# Substitutions in a minibinder against a YbjN domain-containing protein

The binder covers a largely hydrophobic surface of a YbjN domain-containing protein, made up of an exposed β-strand edge, a neighbouring helix and the loops around them. In the starting design, the fourth strand of the 63-residue binder pairs with that edge, and its helix lies along the target's helix.

Target sequence: MEQFRTYFMFRGEDDQQIFSVRTFYDRSHQIDDKPQLLESVDDWNRRTLWPKVYTHTHDDGTVRLIGEAQMLIGMGVSLEHFVSSTVSWVRAAIEFDKWLVEQLGLEQEINEADKPEDDE

Starting binder: DIEVFTDDGYRFVYDKKKDELRIKVGGIEIIVIPENKKLSDKWKYYALTALIKTAAFIDKLSQ

Computed backbone of the complex, before any changes:
Amino acid sequence: MEQFRTYFMFRGEDDQQIFSVRTFYDRSHQIDDKPQLLESVDDWNRRTLWPKVYTHTHDDGTVRLIGEAQMLIGMGVSLEHFVSSTVSWVRAAIEFDKWLVEQLGLEQEINEADKPEDDE
Amino acid sequence: DIEVFTDDGYRFVYDKKKDELRIKVGGIEIIVIPENKKLSDKWKYYALTALIKTAAFIDKLSQ
């Protein structure tokens, strides 16, 4: 069972105060797969608003992903806006994991199957 | 550490040493941390409300 750890973080002060939601994905990837992973992450970031996703490479030769979203809260936000945004960001973080599983599986199936024939 | 239950039955744990509030729902752990400063009562209320609503959302995904 995959676990996600999501941090609700308050940073800064006064009119520069920021609220961030940062998700650490537990799925471990091998460093040899990092170029393929980066291509997938870039594709996600180009097509979606949240989360922005990036890699972290550990000393043991594994790569894990981090997703985050932020908003300025120093000038004030309504409770409804704050809560709706936070839930939406967690929803998006969950959807990224689902999307990545499909993306990597689909890419592996395509790569292991014969190259598609050009029938044009 | 202090355990608290909401009216909805969600259990969360407050870690006094780290000043962190944690809840675990549907395989997702949510941790609320104030970076380097204690949160005001307003932002504690905002964070708690968001935490509870997020937990309810995750529970719905498990149905």

All structures and binding outcomes here come from computation, and none has been measured. Each variant is built on and compared with the baseline, the best design so far.

## Lys24→Leu + Ile33→Met + Thr54→Met

Lys24→Leu + Ile33→Met + Thr54→Met is predicted to weaken binding. Leu24 picks up the target's Glu2, and Met33 keeps its strand pairing while reaching the target's Met9. On the binder helix, Met54 adds target Thr86 and Val87 to the threonine's partners, Phe8 and Val90. However, binder Ala50 loses target Phe82 and binder Phe57 loses target Val87, so the longer side chain may be disturbing the fit between the helices.

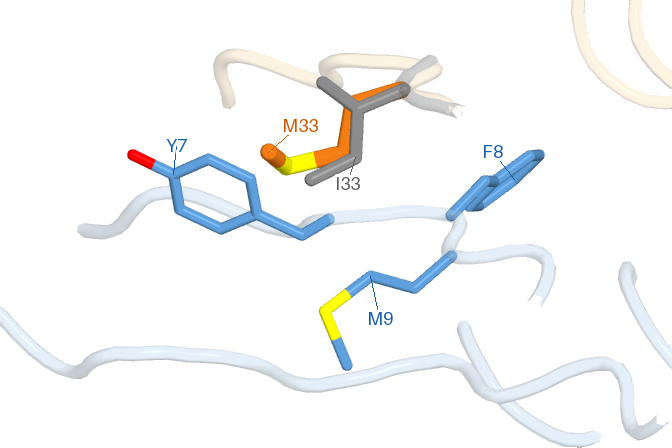
Ile33→Met beside the target's Tyr7, Phe8 and Met9, with the old side chain gray, the new one orange and target residues blue. The close-ups each come from a single predicted structure, whose polar contacts are dashed; the text counts only contacts that most of the models share.

## Glu29→Asp + Phe57→Tyr + Leu61→Ile

Predicted binding is about the same with Glu29→Asp + Phe57→Tyr + Leu61→Ile. Asp29 retains the backbone hydrogen bonds to target Phe4 and Thr6 and now touches Arg5. Tyr57 still rests on the target's Val87 and Arg91, and Ile61 on its Ile94. These conservative changes preserve their partners, although binder Glu35 loses its backbone bond to target Phe10.

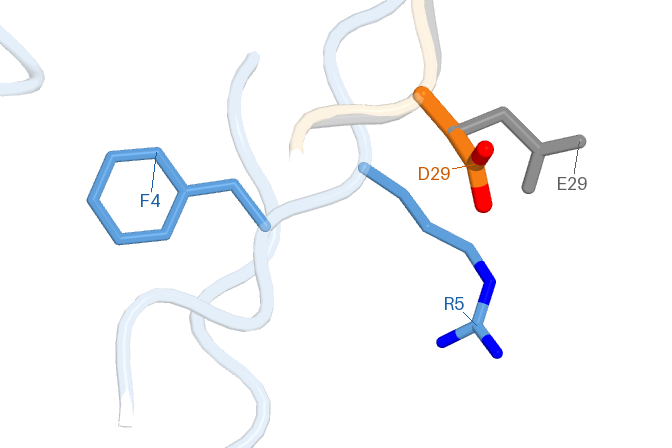
Glu29→Asp near the target's Phe4 and Arg5.

## Gly27→Ala + Glu35→Arg + Tyr46→Ile

Gly27→Ala + Glu35→Arg + Tyr46→Ile gives a poorer predicted binder. The binder's Tyr46 hydrogen-bonds to the backbone of target Val77 and Leu79 and lies against Val77, Ser78, Leu79 and Phe82. Isoleucine, shorter and without a hydroxyl, keeps only the packing with Leu79 and Phe82. Arg35 also lacks the backbone bond to target Phe10. These losses plausibly outweigh Ala27's new backbone bond to target Phe4.

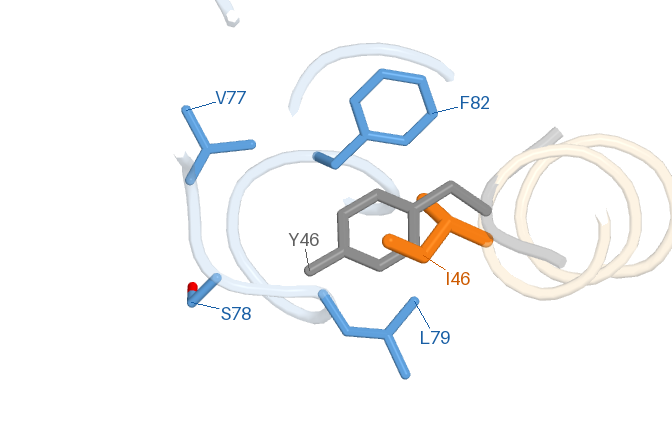
Tyr46→Ile with target residues Val77, Ser78, Leu79 and Phe82.

## Glu29→Gln + Ile33→Phe + Leu51→Trp

Glu29→Gln + Ile33→Phe + Leu51→Trp leaves predicted binding essentially unchanged. Gln29 keeps its strand pairing and touches target Glu2, while Trp51 meets target Phe8 as leucine did. Phe33 stays on target Tyr7 but loses the backbone bonds to Phe8 and Phe10, and binder Glu35 comes away too. Small packing gains by binder Ala50 and Ile58 may compensate for this frayed strand end.

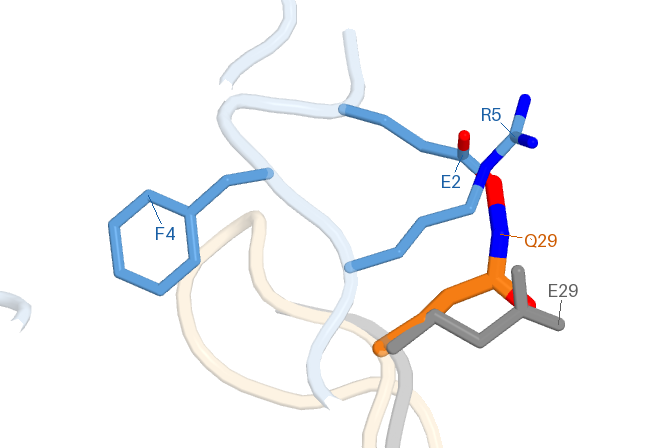
Glu29→Gln next to the target's Glu2, Phe4 and Arg5.

## Tyr46→Asn + Ala50→Val + Ile58→Ala

Tyr46→Asn + Ala50→Val + Ile58→Ala is predicted to weaken binding sharply. The complex cannot be placed reliably, so explanations rest on the baseline. Asparagine probably cannot match the tyrosine's reach to the target's Val77–Leu79 segment, and branched valine may crowd target Phe82 and Thr86, where alanine fits. Binder Ile58 only grazes the target to begin with.

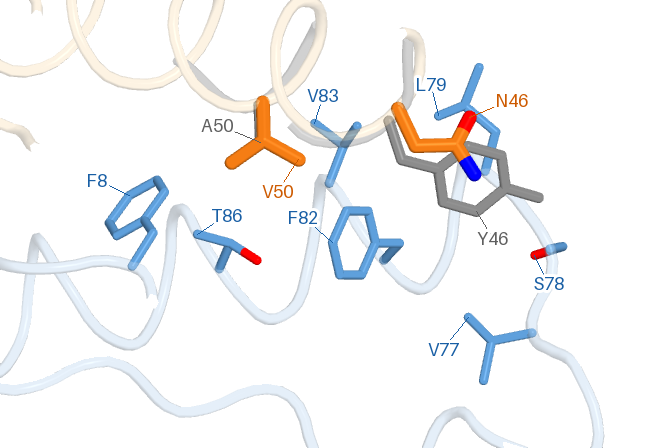
Tyr46→Asn and Ala50→Val among target residues including Val77, Leu79, Phe82 and Thr86.

## Gly27→Thr + Ala50→Phe + Lys53→Phe

A much poorer predicted binder results from Gly27→Thr + Ala50→Phe + Lys53→Phe. Again, no trustworthy bound arrangement emerges. In the baseline, binder Ala50 sits against target Phe82 and Thr86, and binder Lys53 against Val83. Aromatic rings here could hold the helices apart, though replacing the flexible loop glycine may also contribute.

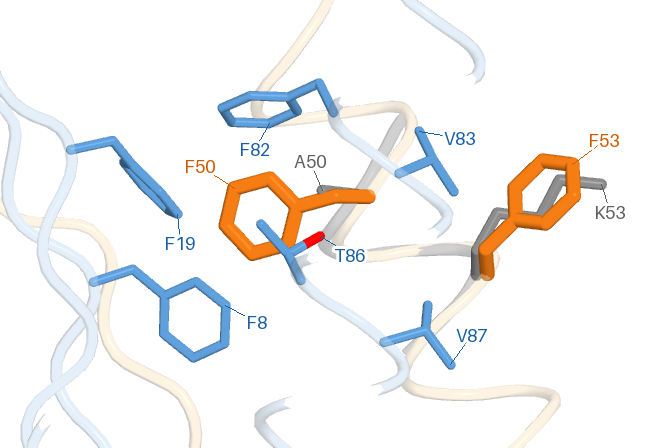
Ala50→Phe and Lys53→Phe with target residues including Phe82, Val83, Thr86 and Val87.

## Glu35→Asp + Trp43→Leu + Thr54→Trp

With Glu35→Asp + Trp43→Leu + Thr54→Trp, predicted binding weakens greatly. The binder's Trp43 spans target Phe10, Ile73, Val77 and Phe82 and hydrogen-bonds to Gln17. Leucine reaches only Phe10 and Ile73, and its side chain cannot hydrogen-bond. Asp35 all but leaves target Phe10 and Arg11. Trp54 loses target Phe8, and binder Ala50 and Phe57 shed the same contacts as with Met54, again suggesting excess bulk. Any of these could contribute.

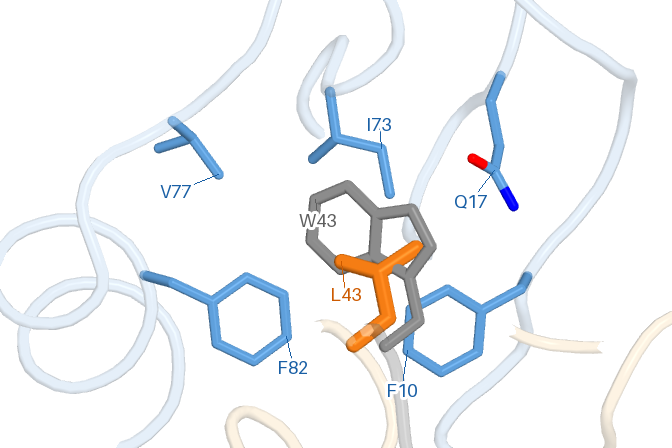
Trp43→Leu amid the target's Phe10, Gln17, Ile73, Val77 and Phe82.

## Ile33→Met + Lys44→Arg + Thr49→Val

Ile33→Met + Lys44→Arg + Thr49→Val makes little difference to predicted binding. Met33 again adds target Met9, Val49 keeps threonine's partners, target Leu79 and Val83, and neither residue at binder position 44 makes a lasting contact. Since Met33 is tolerated here, the first variant's decline more likely involves Met54 or Leu24.

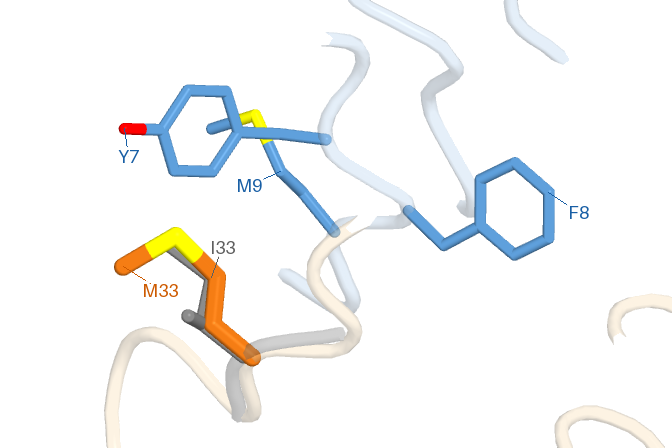
Ile33→Met alongside target Tyr7, Phe8 and Met9.

## Pro34→Ser + Asn36→Lys

Pro34→Ser + Asn36→Lys is predicted to strengthen binding, and becomes the baseline. Lys36 reaches the target's Glu13, which the asparagine did not, placing a positive charge by an acidic loop residue. Ser34, like proline, only brushes target Phe10, but may give the strand end more freedom. Binder Glu29 also gains a salt bridge to target Arg5, though that appeared in poorer variants too. The two substitutions cannot be credited separately.

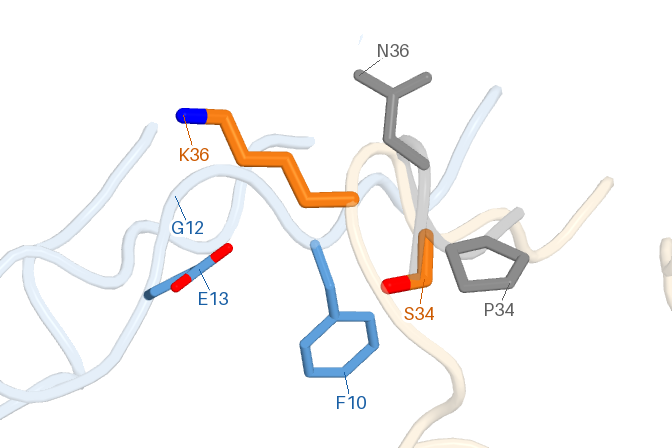
Asn36→Lys and Pro34→Ser near the target's Phe10, Gly12 and Glu13.

## Lys53→Glu + Thr54→Ser

Lys53→Glu + Thr54→Ser is predicted to bind about as well as the baseline. Glu53 still lies on target Val83 despite the reversed charge, suggesting that this contact relies on the side chain's carbon atoms. Ser54 largely gives up threonine's packing with target Phe8 and Val90, at no apparent net cost.

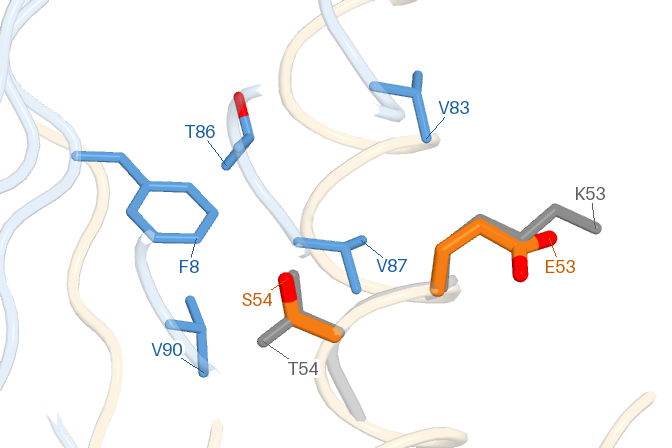
Thr54→Ser and Lys53→Glu facing target Phe8, Val83, Thr86, Val87 and Val90.

## Thr49→Glu + Phe57→Leu

Thr49→Glu + Phe57→Leu has no clear effect on predicted binding. Glu49 keeps target Leu79 but loses Val83. Leu57 covers target Val87 and Arg91 just as phenylalanine does, so an aromatic ring seems unnecessary there.

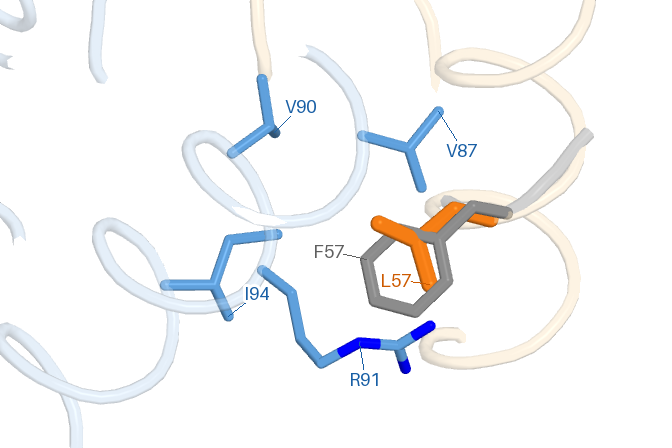
Phe57→Leu beside the target's Val87, Val90, Arg91 and Ile94.

## Glu3→Ile + Ile33→Trp + Thr54→Asn

Glu3→Ile + Ile33→Trp + Thr54→Asn yields a better predicted binder and is carried forward. Trp33 preserves the backbone bonds to target Phe8 and Phe10, while its broad ring extends the packing from Tyr7 and Met9 to Arg11. Asn54 trades target Phe8 for Val87, keeps Val90 and hydrogen-bonds to Thr86. Either could account for the gain. Binder position 3 has no persistent target contact before or after.

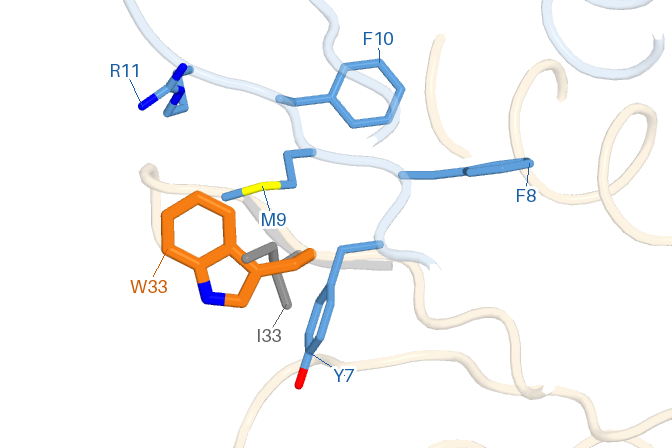
Ile33→Trp along the target strand from Tyr7 to Arg11.

## Trp33→Tyr + Tyr46→Ile + Ala50→Asn

Binding is predicted to weaken with Trp33→Tyr + Tyr46→Ile + Ala50→Asn. The smaller Tyr33 no longer reaches target Arg11. Ile46 again forfeits the hydrogen bonds to the target's backbone, and binder Trp43 and Tyr45 lose target Val77 and Leu79, respectively. Asn50 adds target Val83 but puts a polar amide in largely hydrophobic surroundings. Every variant lacking Tyr46 has fared worse, although none changes it alone.

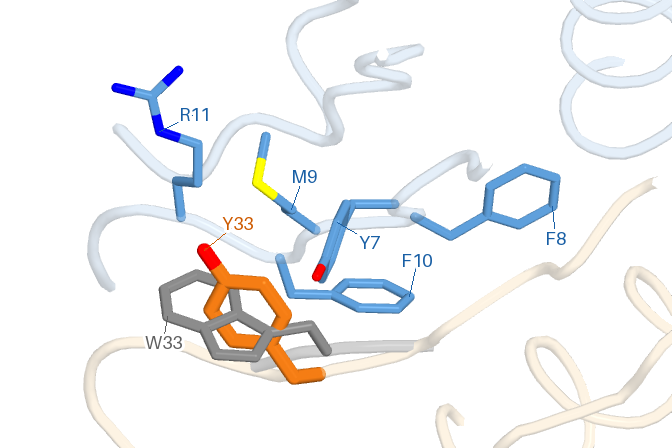
Trp33→Tyr over the target's Tyr7, Phe8, Met9, Phe10 and Arg11.

## Ile23→Thr + Asn54→Ser + Phe57→Leu

Ile23→Thr + Asn54→Ser + Phe57→Leu is predicted to strengthen binding, making it the new baseline. Ser54 keeps target Val90 but drops Val87 and the hydrogen bond to Thr86. Leu57 retains target Val87 and Arg91, and binder position 23 stays out of the interface. These contacts do not explain the gain, and Ser54 and Leu57 each appeared earlier in neutral variants. Smaller side chains together might let the helices settle more comfortably.

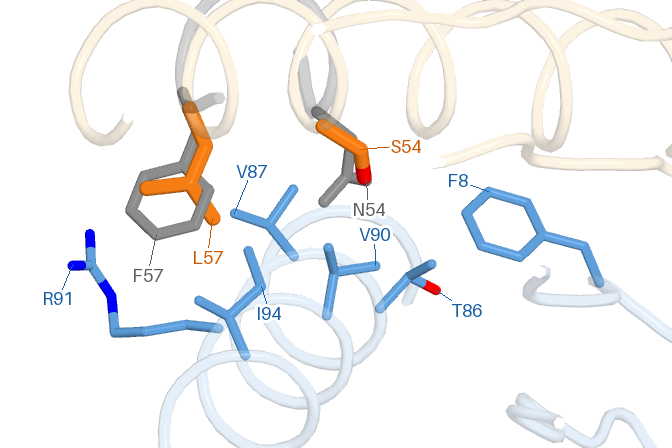
Asn54→Ser and Phe57→Leu with target Phe8, Thr86, Val87, Val90, Arg91 and Ile94.

## Ile30→Met + Leu57→Lys + Ile58→Met

Ile30→Met + Leu57→Lys + Ile58→Met is a far poorer predicted binder. Lys57 still touches target Val87 but brings a positive charge close to Arg91, so repulsion is a likely cause. Met30 stays on target Phe8, though without isoleucine's strand-favoring branch, and Met58 adds target Ile94. Binder Lys24 also loses its salt bridge to target Glu2.

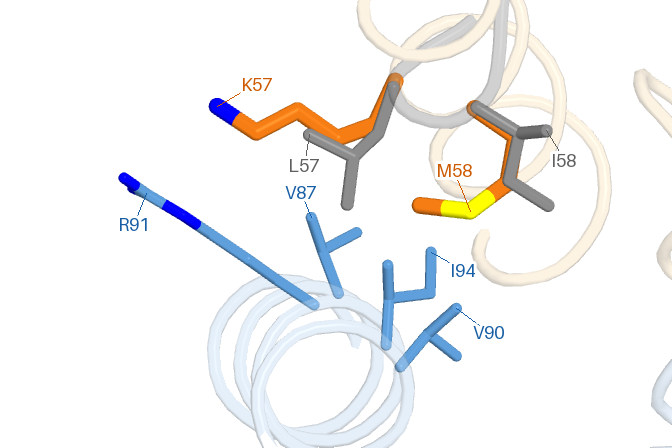
Leu57→Lys and Ile58→Met against the target's Val87, Val90, Arg91 and Ile94.

## Ile30→Asn + Leu39→Gln

Ile30→Asn + Leu39→Gln is predicted to weaken binding substantially. Asn30 scarcely touches target Phe8, which isoleucine covers. Gln39 remains on target Phe10 and gains a hydrogen bond to Gln17. Both substitutions replace hydrocarbon with an amide beside an aromatic ring, and the new bond apparently cannot repay the lost hydrophobic packing.

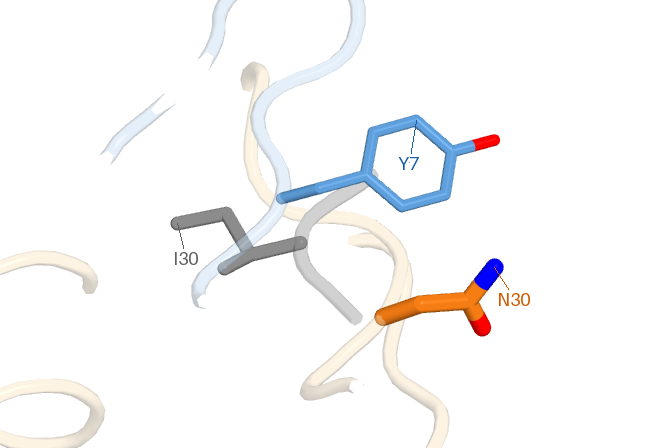
Ile30→Asn near the target's Tyr7, with the old binder superimposed on the new pose.

## The final design and what the target asks of a binder

The best design is the baseline established by Ile23→Thr + Asn54→Ser + Phe57→Leu. It also carries Glu3→Ile + Ile33→Trp + Pro34→Ser + Asn36→Lys. It is a far better predicted binder than the start, with a confidently modelled interface.

Final binder: DIIVFTDDGYRFVYDKKKDELRTKVGGIEIIVWSEKKKLSDKWKYYALTALIKSAALIDKLSQ

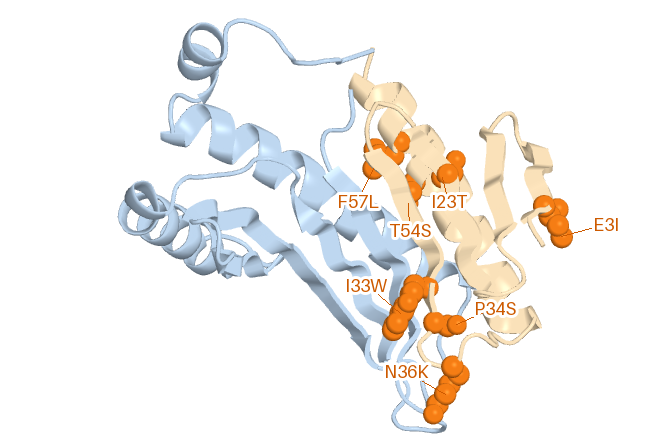
The final complex, with the target pale blue, the binder pale orange and side chains that differ from the start as orange spheres.

Because substitutions came in groups, the preferences at individual positions are inferences. Along the target's edge, the predictions favor a binder strand that pairs through Glu29, Ile31 and Trp33 with the backbone from target Phe4 to Phe10. Binder Ile30 and Leu39 supply hydrophobic cover for target Phe8 and Phe10, tryptophan at position 33 reaches target Arg11, and binder Lys36 forms a salt bridge with target Glu13.

On the binder helix, the predictions favor Trp43 and Tyr46, large aromatics that combine packing around target Val77 and Phe82 with hydrogen bonds. They favor alanine at position 50, a compact residue such as serine at 54, and an uncharged, hydrophobic one such as leucine at 57. Binder positions 29, 49 and 53 appear more tolerant. The changes to avoid are shrinking Trp43 or Tyr46, adding bulk at 50 or 54, putting polar groups at 30 or 39, and placing a positive charge beside the target's Arg91.